# Side-chain swaps in a nanobody against a Bacteroides sorting domain protein

The target was a T9SS type A sorting domain-containing protein from Bacteroides cellulosilyticus, possibly just one domain of it.

Target sequence: MYRSIDINKEGNIKIKYELKQNNDISLLLYDLEGRQLFAKSAVSQLSGHYHETIQIEKQSRGKYLLIIIVGDKKYVEKIVKF

The binder was a 121-residue nanobody (VHH), numbered sequentially here rather than by an antibody scheme.

Starting sequence: QVQLVESGGRLVQTGGSLRLSCAASGDIDSDTNFGWFRQAPGKEREFVAAIIGIVDYIYYADSVAGRFTISRDNAKNTVALQMNSLKPEDTAIYYCAARPPFTRSRGYAYWGQGTQVTVSS

The predicted pose of the binder on its target:
């Protein structure tokens, strides 16, 4: 799955992804302690290009786990906030 | 709906070992995050260890890394905390917490009642 993840200076995570076919999509952001900071899901999302922004400006510096679930497949992105 | 019951807390000597257990029931699966937290009298609750279930990632607080081990037994629906090389500063009520994915509450959604661990010098 094509995806692009970036964190800007303000501490916002910008997510771009493409669905080449209709599919279920879920996004989860956890800190390393397992706390959920963001969750969003959609059933049978249409194919296309999508953008999502997660605001973490008030979160501590450190590492975060962004989990992207497309159908049965799980993708993990490690994010470092400075 | 998830219910968590901790057990195993007791008095132990400095340098000793103790195994805590957390029995989980209800709407849990392999994707559920589990954590151990502790609270000493007059202090804020602090993080001890977690399993992030979706990716099977384990993380420890610096104060317990190398001494404590979190594990999960999916067949028994239990989460354990093996605590070795115990110190008086480990004295606290230990709480098991669970976070199924996609619930709307922030942080951990479900908490046990706690089990007391006391480490004598």

The site on the target combined a largely hydrophobic strand surface (L28, Y30, L65, I67, I69, V76), bordered by K74 and K78, with a more polar loop running from D31 to Q36. All structures and effects below came from a model's predictions of the interface, not from measurements. Each step applied one or more swaps to the baseline, the best design up to that point.

Step 1. Y59M in CDR2 came with R106T and G107D in CDR3. Y59 had rested on the target's L32, R106 had grazed its Q36, and G107 had made a backbone hydrogen bond with Q36. Relative to the start, the swaps strengthened the predicted association, and all three entered the baseline. M59 stayed on L32, T106 took over the backbone bond, and D107 formed a salt bridge with the target's R35, although the binder's D31 lost its bridge to the target's K74. Trading a positive charge for a negative one near R35 plausibly helped, but no swap could be credited individually.

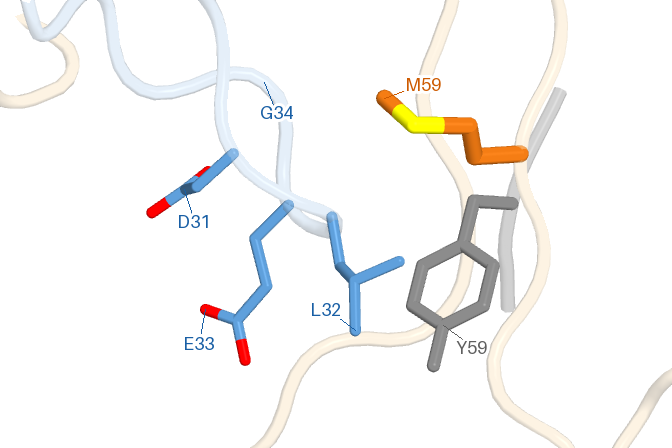
Y59M beside the target's D31 to G34, with the old side chain gray, the new one orange and target residues blue. Only one of the repeated predictions is pictured each time, with dashes for its possible hydrogen bonds; the discussion ignores those that don't recur across predictions.

Step 2. N33Y in CDR1 was combined with R99K and Y108F in CDR3. N33 had touched the target's Y30 and hydrogen-bonded to its G34 backbone, R99 had bonded to Q36, and Y108 had lain against E33 and G34, bonding to the E33 backbone. The prediction: a far worse binder, which was set aside. Y33 and K99 kept their predecessors' contacts, while F108 only brushed G34. This step alone could not show which swap was responsible.

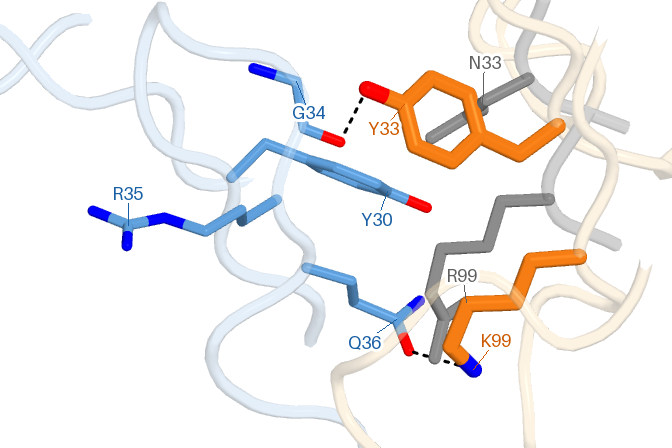
N33Y and R99K with the target's Y30, G34, R35 and Q36.

Step 3. I52F changed a CDR2 residue that had sat against the target's Y30 and G34. With this swap, binding was expected to be poorer, so I52 stayed. F52 kept Y30 and reached the target's L65 and I67, but the binder's I54 lost I67 and its R99 lost the bond to Q36. The ring may have won its new contacts by displacing its neighbors.

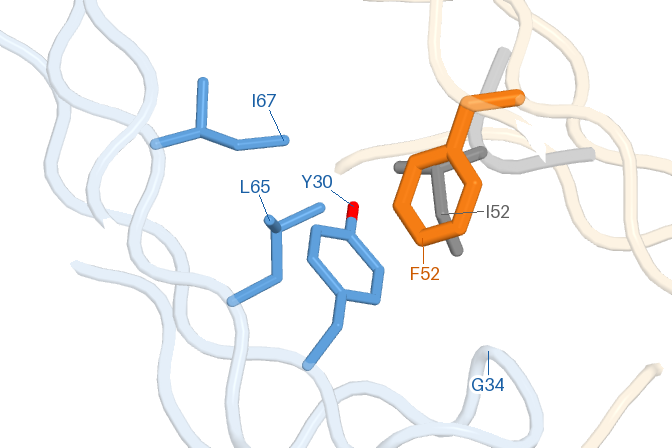
I52F with the target's Y30, G34, L65 and I67.

Step 4. I52T put a smaller, polar residue in the same spot against the target's Y30 and G34. The change sharply decreased predicted affinity and was dropped. T52 touched only Y30. Taken with step 3, this suggested a position that needed both hydrophobic character and a close match in size.

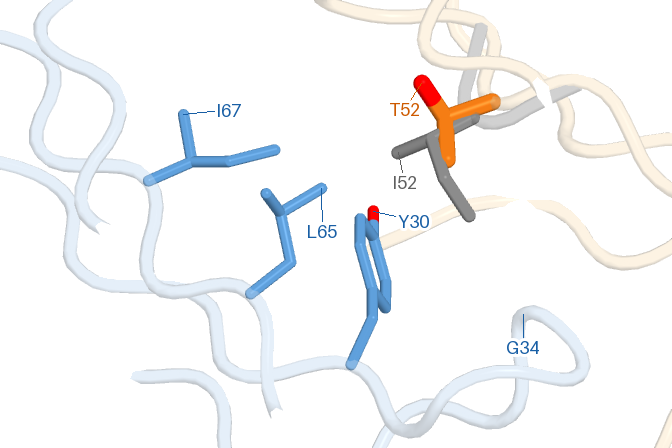
I52T with the target's Y30, G34, L65 and I67.

Step 5. Y108N replaced the CDR3 tyrosine that had lain along the target's E33 and G34. The variant showed reduced binding in the model and was not kept. N108 made no lasting contact, and the nanobody shifted: its framework F47 left E33, while its F37 and R45 engaged that residue, R45 through a salt bridge. The ring had probably helped seat the binder against the target loop.

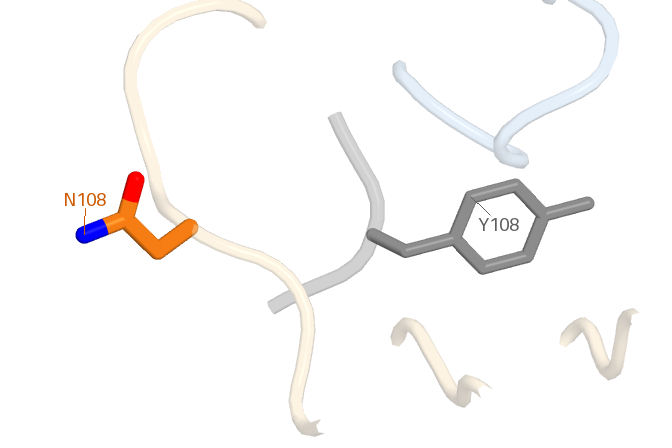
Y108N with the old binder laid onto the new pose, and no target residue close enough to be drawn.

Step 6. I52L, F102H and Y108R were made together. I52 had contacted the target's Y30 and G34, F102 in CDR3 its L28 and A39, and Y108 its E33 and G34. Relative to the baseline, the swaps greatly weakened the predicted association and were discarded. The model could not place the binder reliably, leaving no contacts to interpret and no way to divide the blame.

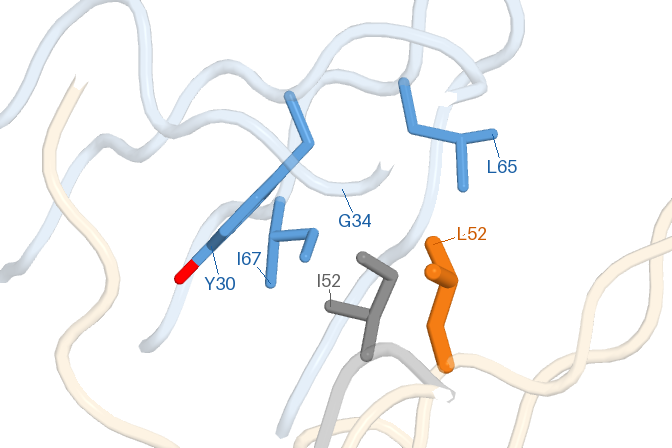
I52L with the target's Y30, G34, L65 and I67.

Step 7. I54V shortened a CDR2 side chain that had touched the target's L28, I67, I69 and K74, while its backbone hydrogen-bonded to K74. The result: essentially no change in predicted binding, and the baseline kept I54. V54 retained only the I67 contact and the backbone bond. The wider reach of isoleucine apparently added little.

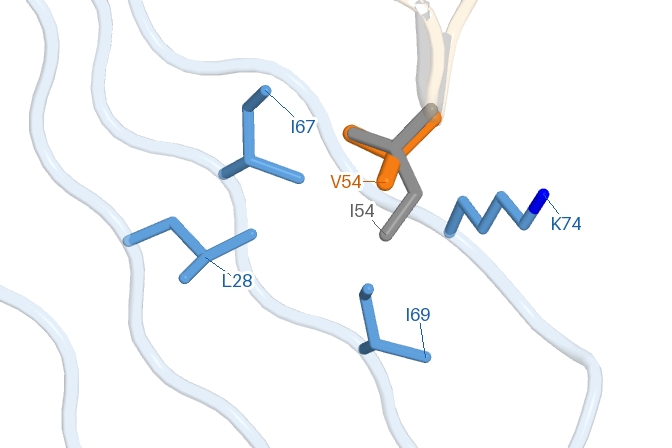
I54V with the target's L28, I67, I69 and K74.

Step 8. Y57S replaced a CDR2 tyrosine that had leaned on the target's L65 and K78. Binding was expected to be much poorer, so Y57 remained. S57 scarcely reached L65 and no longer met K78. A broad ring can cover both a leucine and the hydrocarbon stem of a lysine, and serine was probably too short to do either.

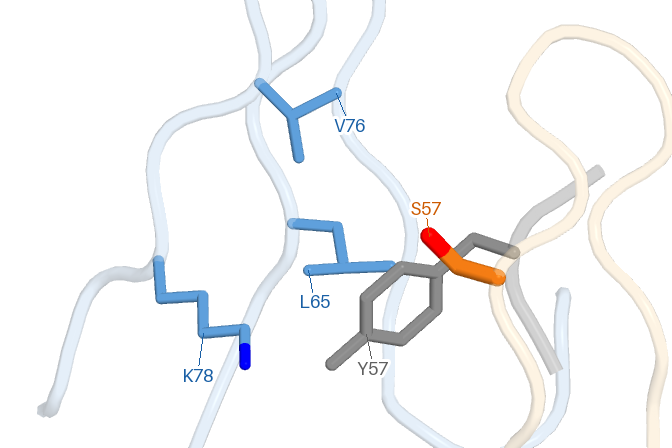
Y57S with the target's L65, V76 and K78.

Step 9. T106V exchanged a hydroxyl for a methyl group in CDR3, where T106 had touched the target's Q36 and bonded to it backbone to backbone. The change left predicted affinity about the same, and T106 stayed. V106 kept the bond and now lay against the target's R35. The main chain, which both residues shared, likely mattered more than the hydroxyl.

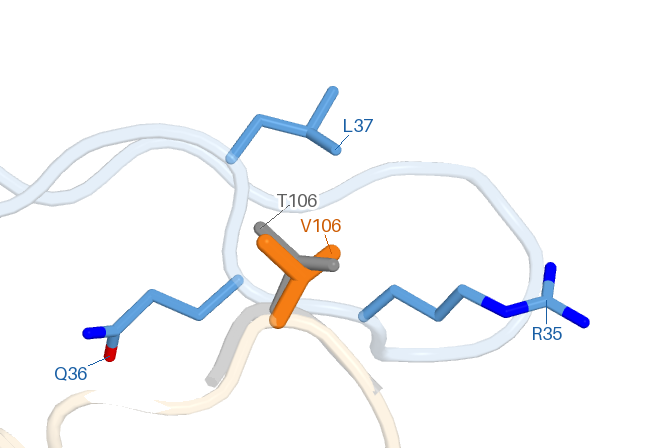
T106V with the target's R35, Q36 and L37.

Step 10. F102P replaced the CDR3 ring that had rested on the target's L28 and A39. The variant showed greatly reduced predicted binding and was rejected. P102 had no persistent contact with the target. The loss of hydrophobic coverage was a likely cause, though a third consecutive proline, after the binder's P100 and P101, could also have distorted the loop.

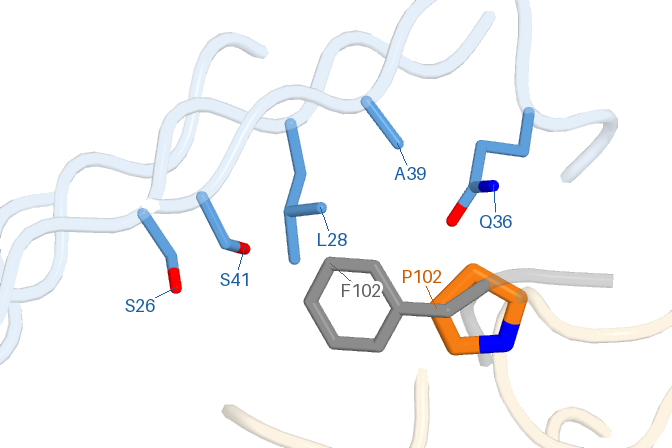
F102P with the target's S26, L28, Q36, A39 and S41.

Step 11. Y108L put an aliphatic side chain where tyrosine had met the target's E33 and G34. Relative to the baseline, it greatly weakened the modelled association, and Y108 remained. Like asparagine before it, leucine failed to hold any contact, and the binder's R99 also lost its bond to the target's Q36. Hydrophobicity alone seemed insufficient here, perhaps because a flat ring lies better against a glycine-containing loop.

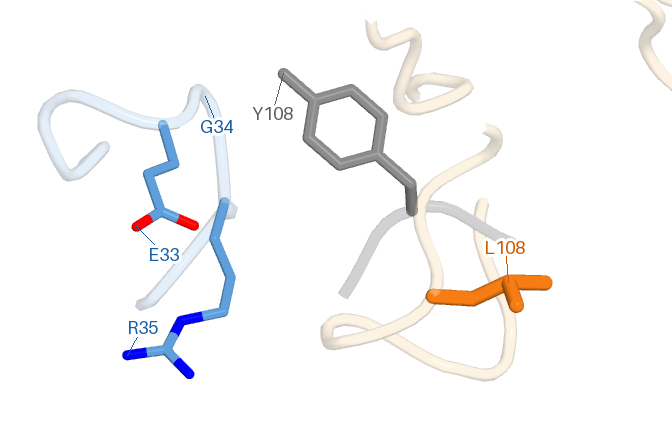
Y108L with the target's E33, G34 and R35.

Step 12. I54R, M59N and Y108F came as a set. I54 had touched the target's L28, I67, I69 and K74, M59 its L32, and Y108 its E33 and G34. The prediction: a far worse binder, so the baseline stood. R54 kept only I69 and the backbone bond to K74, N59 added a hydrogen bond to the L32 backbone, and F108 stayed on E33 and G34. A positive charge on a hydrophobic patch beside K74 was a plausible liability, but it was not tested alone.

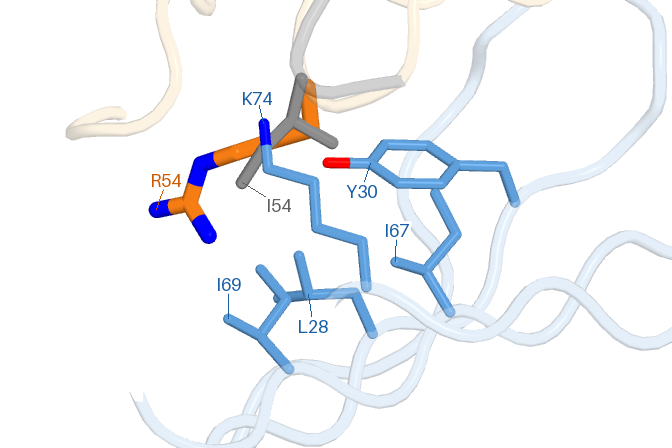
I54R with the target's L28, Y30, I67, I69 and K74.

Step 13. N33Y was tried by itself, replacing the asparagine that had touched the target's Y30 and bonded to its G34 backbone. Binding was expected to be much poorer, and N33 was retained. No dependable binding arrangement emerged. Tyrosine may have been too bulky for this spot, and the swap could have been enough to account for step 2.

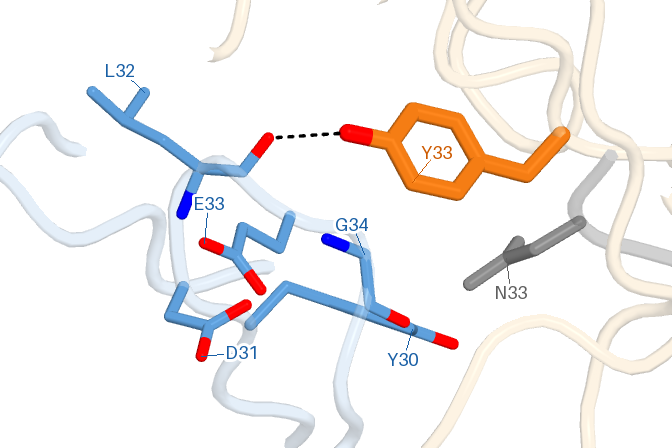
N33Y with the target's Y30 to G34.

Step 14. V55F enlarged a CDR2 residue that had nestled among the target's I67, K74 and V76. The change steeply decreased predicted affinity and was left out. The model again settled on no trustworthy placement, so crowding by the ring was only a reasonable guess.

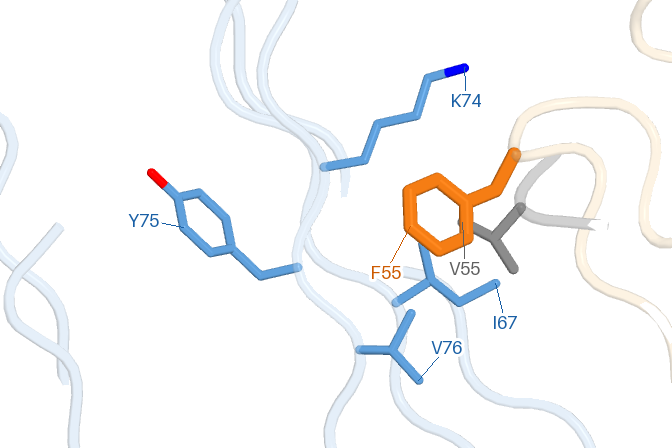
V55F with the target's I67, K74, Y75 and V76.

Step 15. V55S offered a small polar side chain to the same target residues, I67, K74 and V76. The variant showed much reduced binding in the model, so V55 stayed. S55 held on to I67 alone. Read alongside step 14, this pointed to a snug hydrophobic niche that serine underfilled and phenylalanine overfilled.

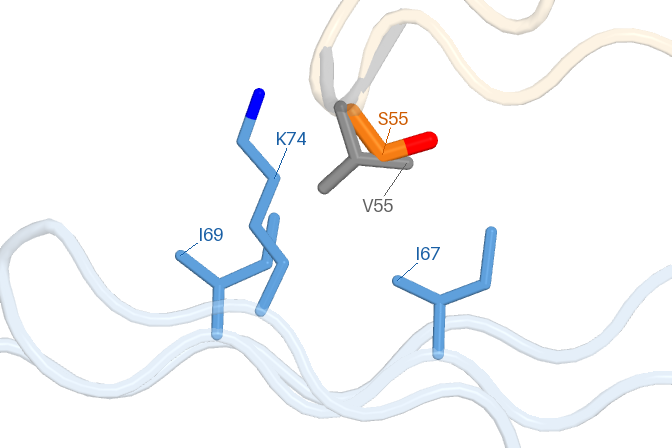
V55S with the target's I67, I69 and K74, and the old binder laid onto the new pose.

Step 16. Y108F, now on its own, removed the hydroxyl from the tyrosine that had touched the target's E33 and G34 and bonded to the E33 backbone. The swap strengthened the predicted association and joined the baseline. F108 contacted just G34. Elsewhere, the binder's N33 gained a hydrogen bond to the target's Y30, M59 reached L65, and T103 made a backbone bond to Q36, while I52 lost G34 and I54 lost I67. The ring seemed to be the useful part, and shedding the hydroxyl may have let the interface resettle. In steps 2 and 12, the accompanying swaps had apparently masked this benefit.

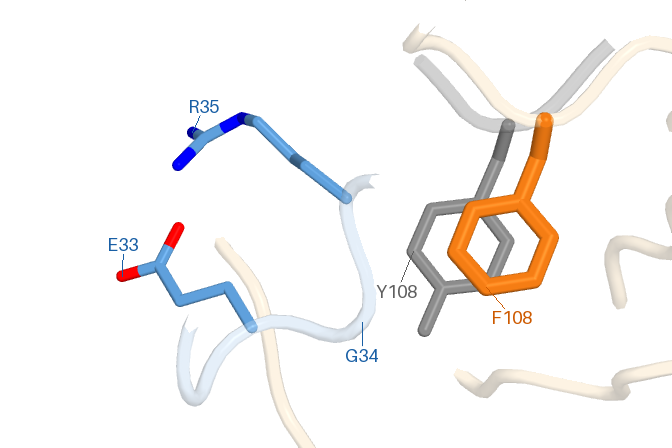
Y108F with the target's E33, G34 and R35.

Step 17. R99T shortened and neutralized a CDR3 residue that had touched and hydrogen-bonded to the target's Q36. The prediction: a better binder, which became the baseline. T99 itself had no consistent target contact, but the binder's I54 and P101 gained contact with the target's L28, and F102 with K40. The benefit was probably indirect: removing a long, charged side chain may have let CDR3 sit closer to the strands.

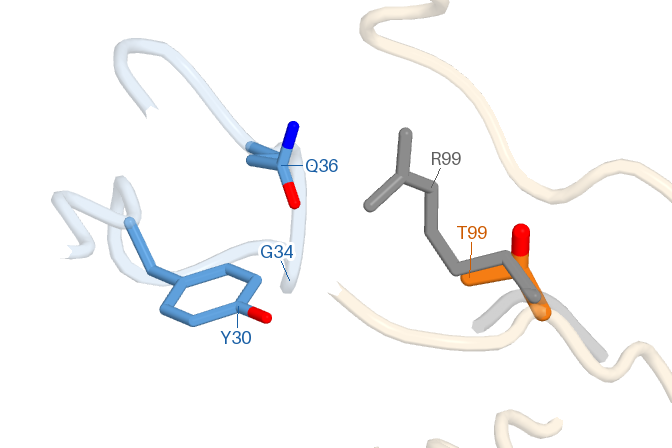
R99T with the target's Y30, G34 and Q36.

The best design overall carried Y59M, R99T, R106T, G107D and Y108F. It was predicted to bind far better than the starting nanobody, and the model was confident of its interface.

Final sequence: QVQLVESGGRLVQTGGSLRLSCAASGDIDSDTNFGWFRQAPGKEREFVAAIIGIVDYIMYADSVAGRFTISRDNAKNTVALQMNSLKPEDTAIYYCAATPPFTRSTDFAYWGQGTQVTVSS

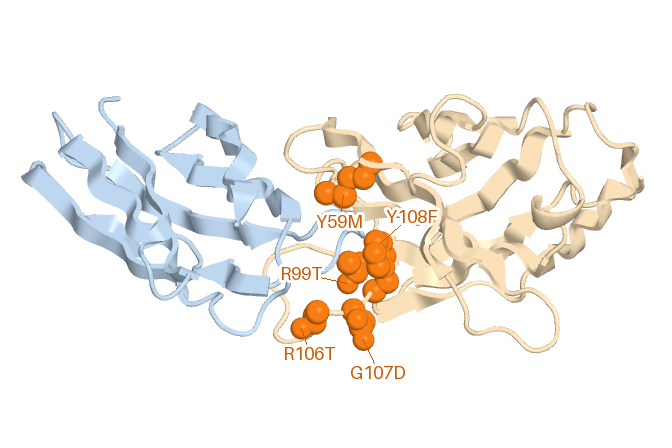
The whole final complex, with the target pale blue, the binder pale orange and the side chains that differ from the start as orange spheres.

On the target's strands, the predictions favored well-fitted hydrophobic side chains from the binder: isoleucine at 52 against Y30, valine at 55 among I67, K74 and V76, and isoleucine or valine at 54, with its backbone bonded to K74. They also favored aromatic rings at binder position 57, over the target's L65 and K78, and at 102, over its L28.

Around the target's loop, they favored asparagine over tyrosine at binder position 33, phenylalanine at 108 against G34, and threonine over arginine at 99. CDR3 held the target's Q36 through backbone bonds, with threonine or valine serving about equally at 106. The binder's D107 paired with the target's R35, and M59 covered L32 and L65, though the gain that came with them was never traced to a single swap.

The changes to avoid, by these predictions, were bulky rings at binder positions 33, 52 and 55, small polar residues at 52, 55 and 57, and loss of the ring at 102 or 108. Fit appeared to matter more than any individual hydrogen bond, since both Y108F and R99T gave one up and improved predicted binding.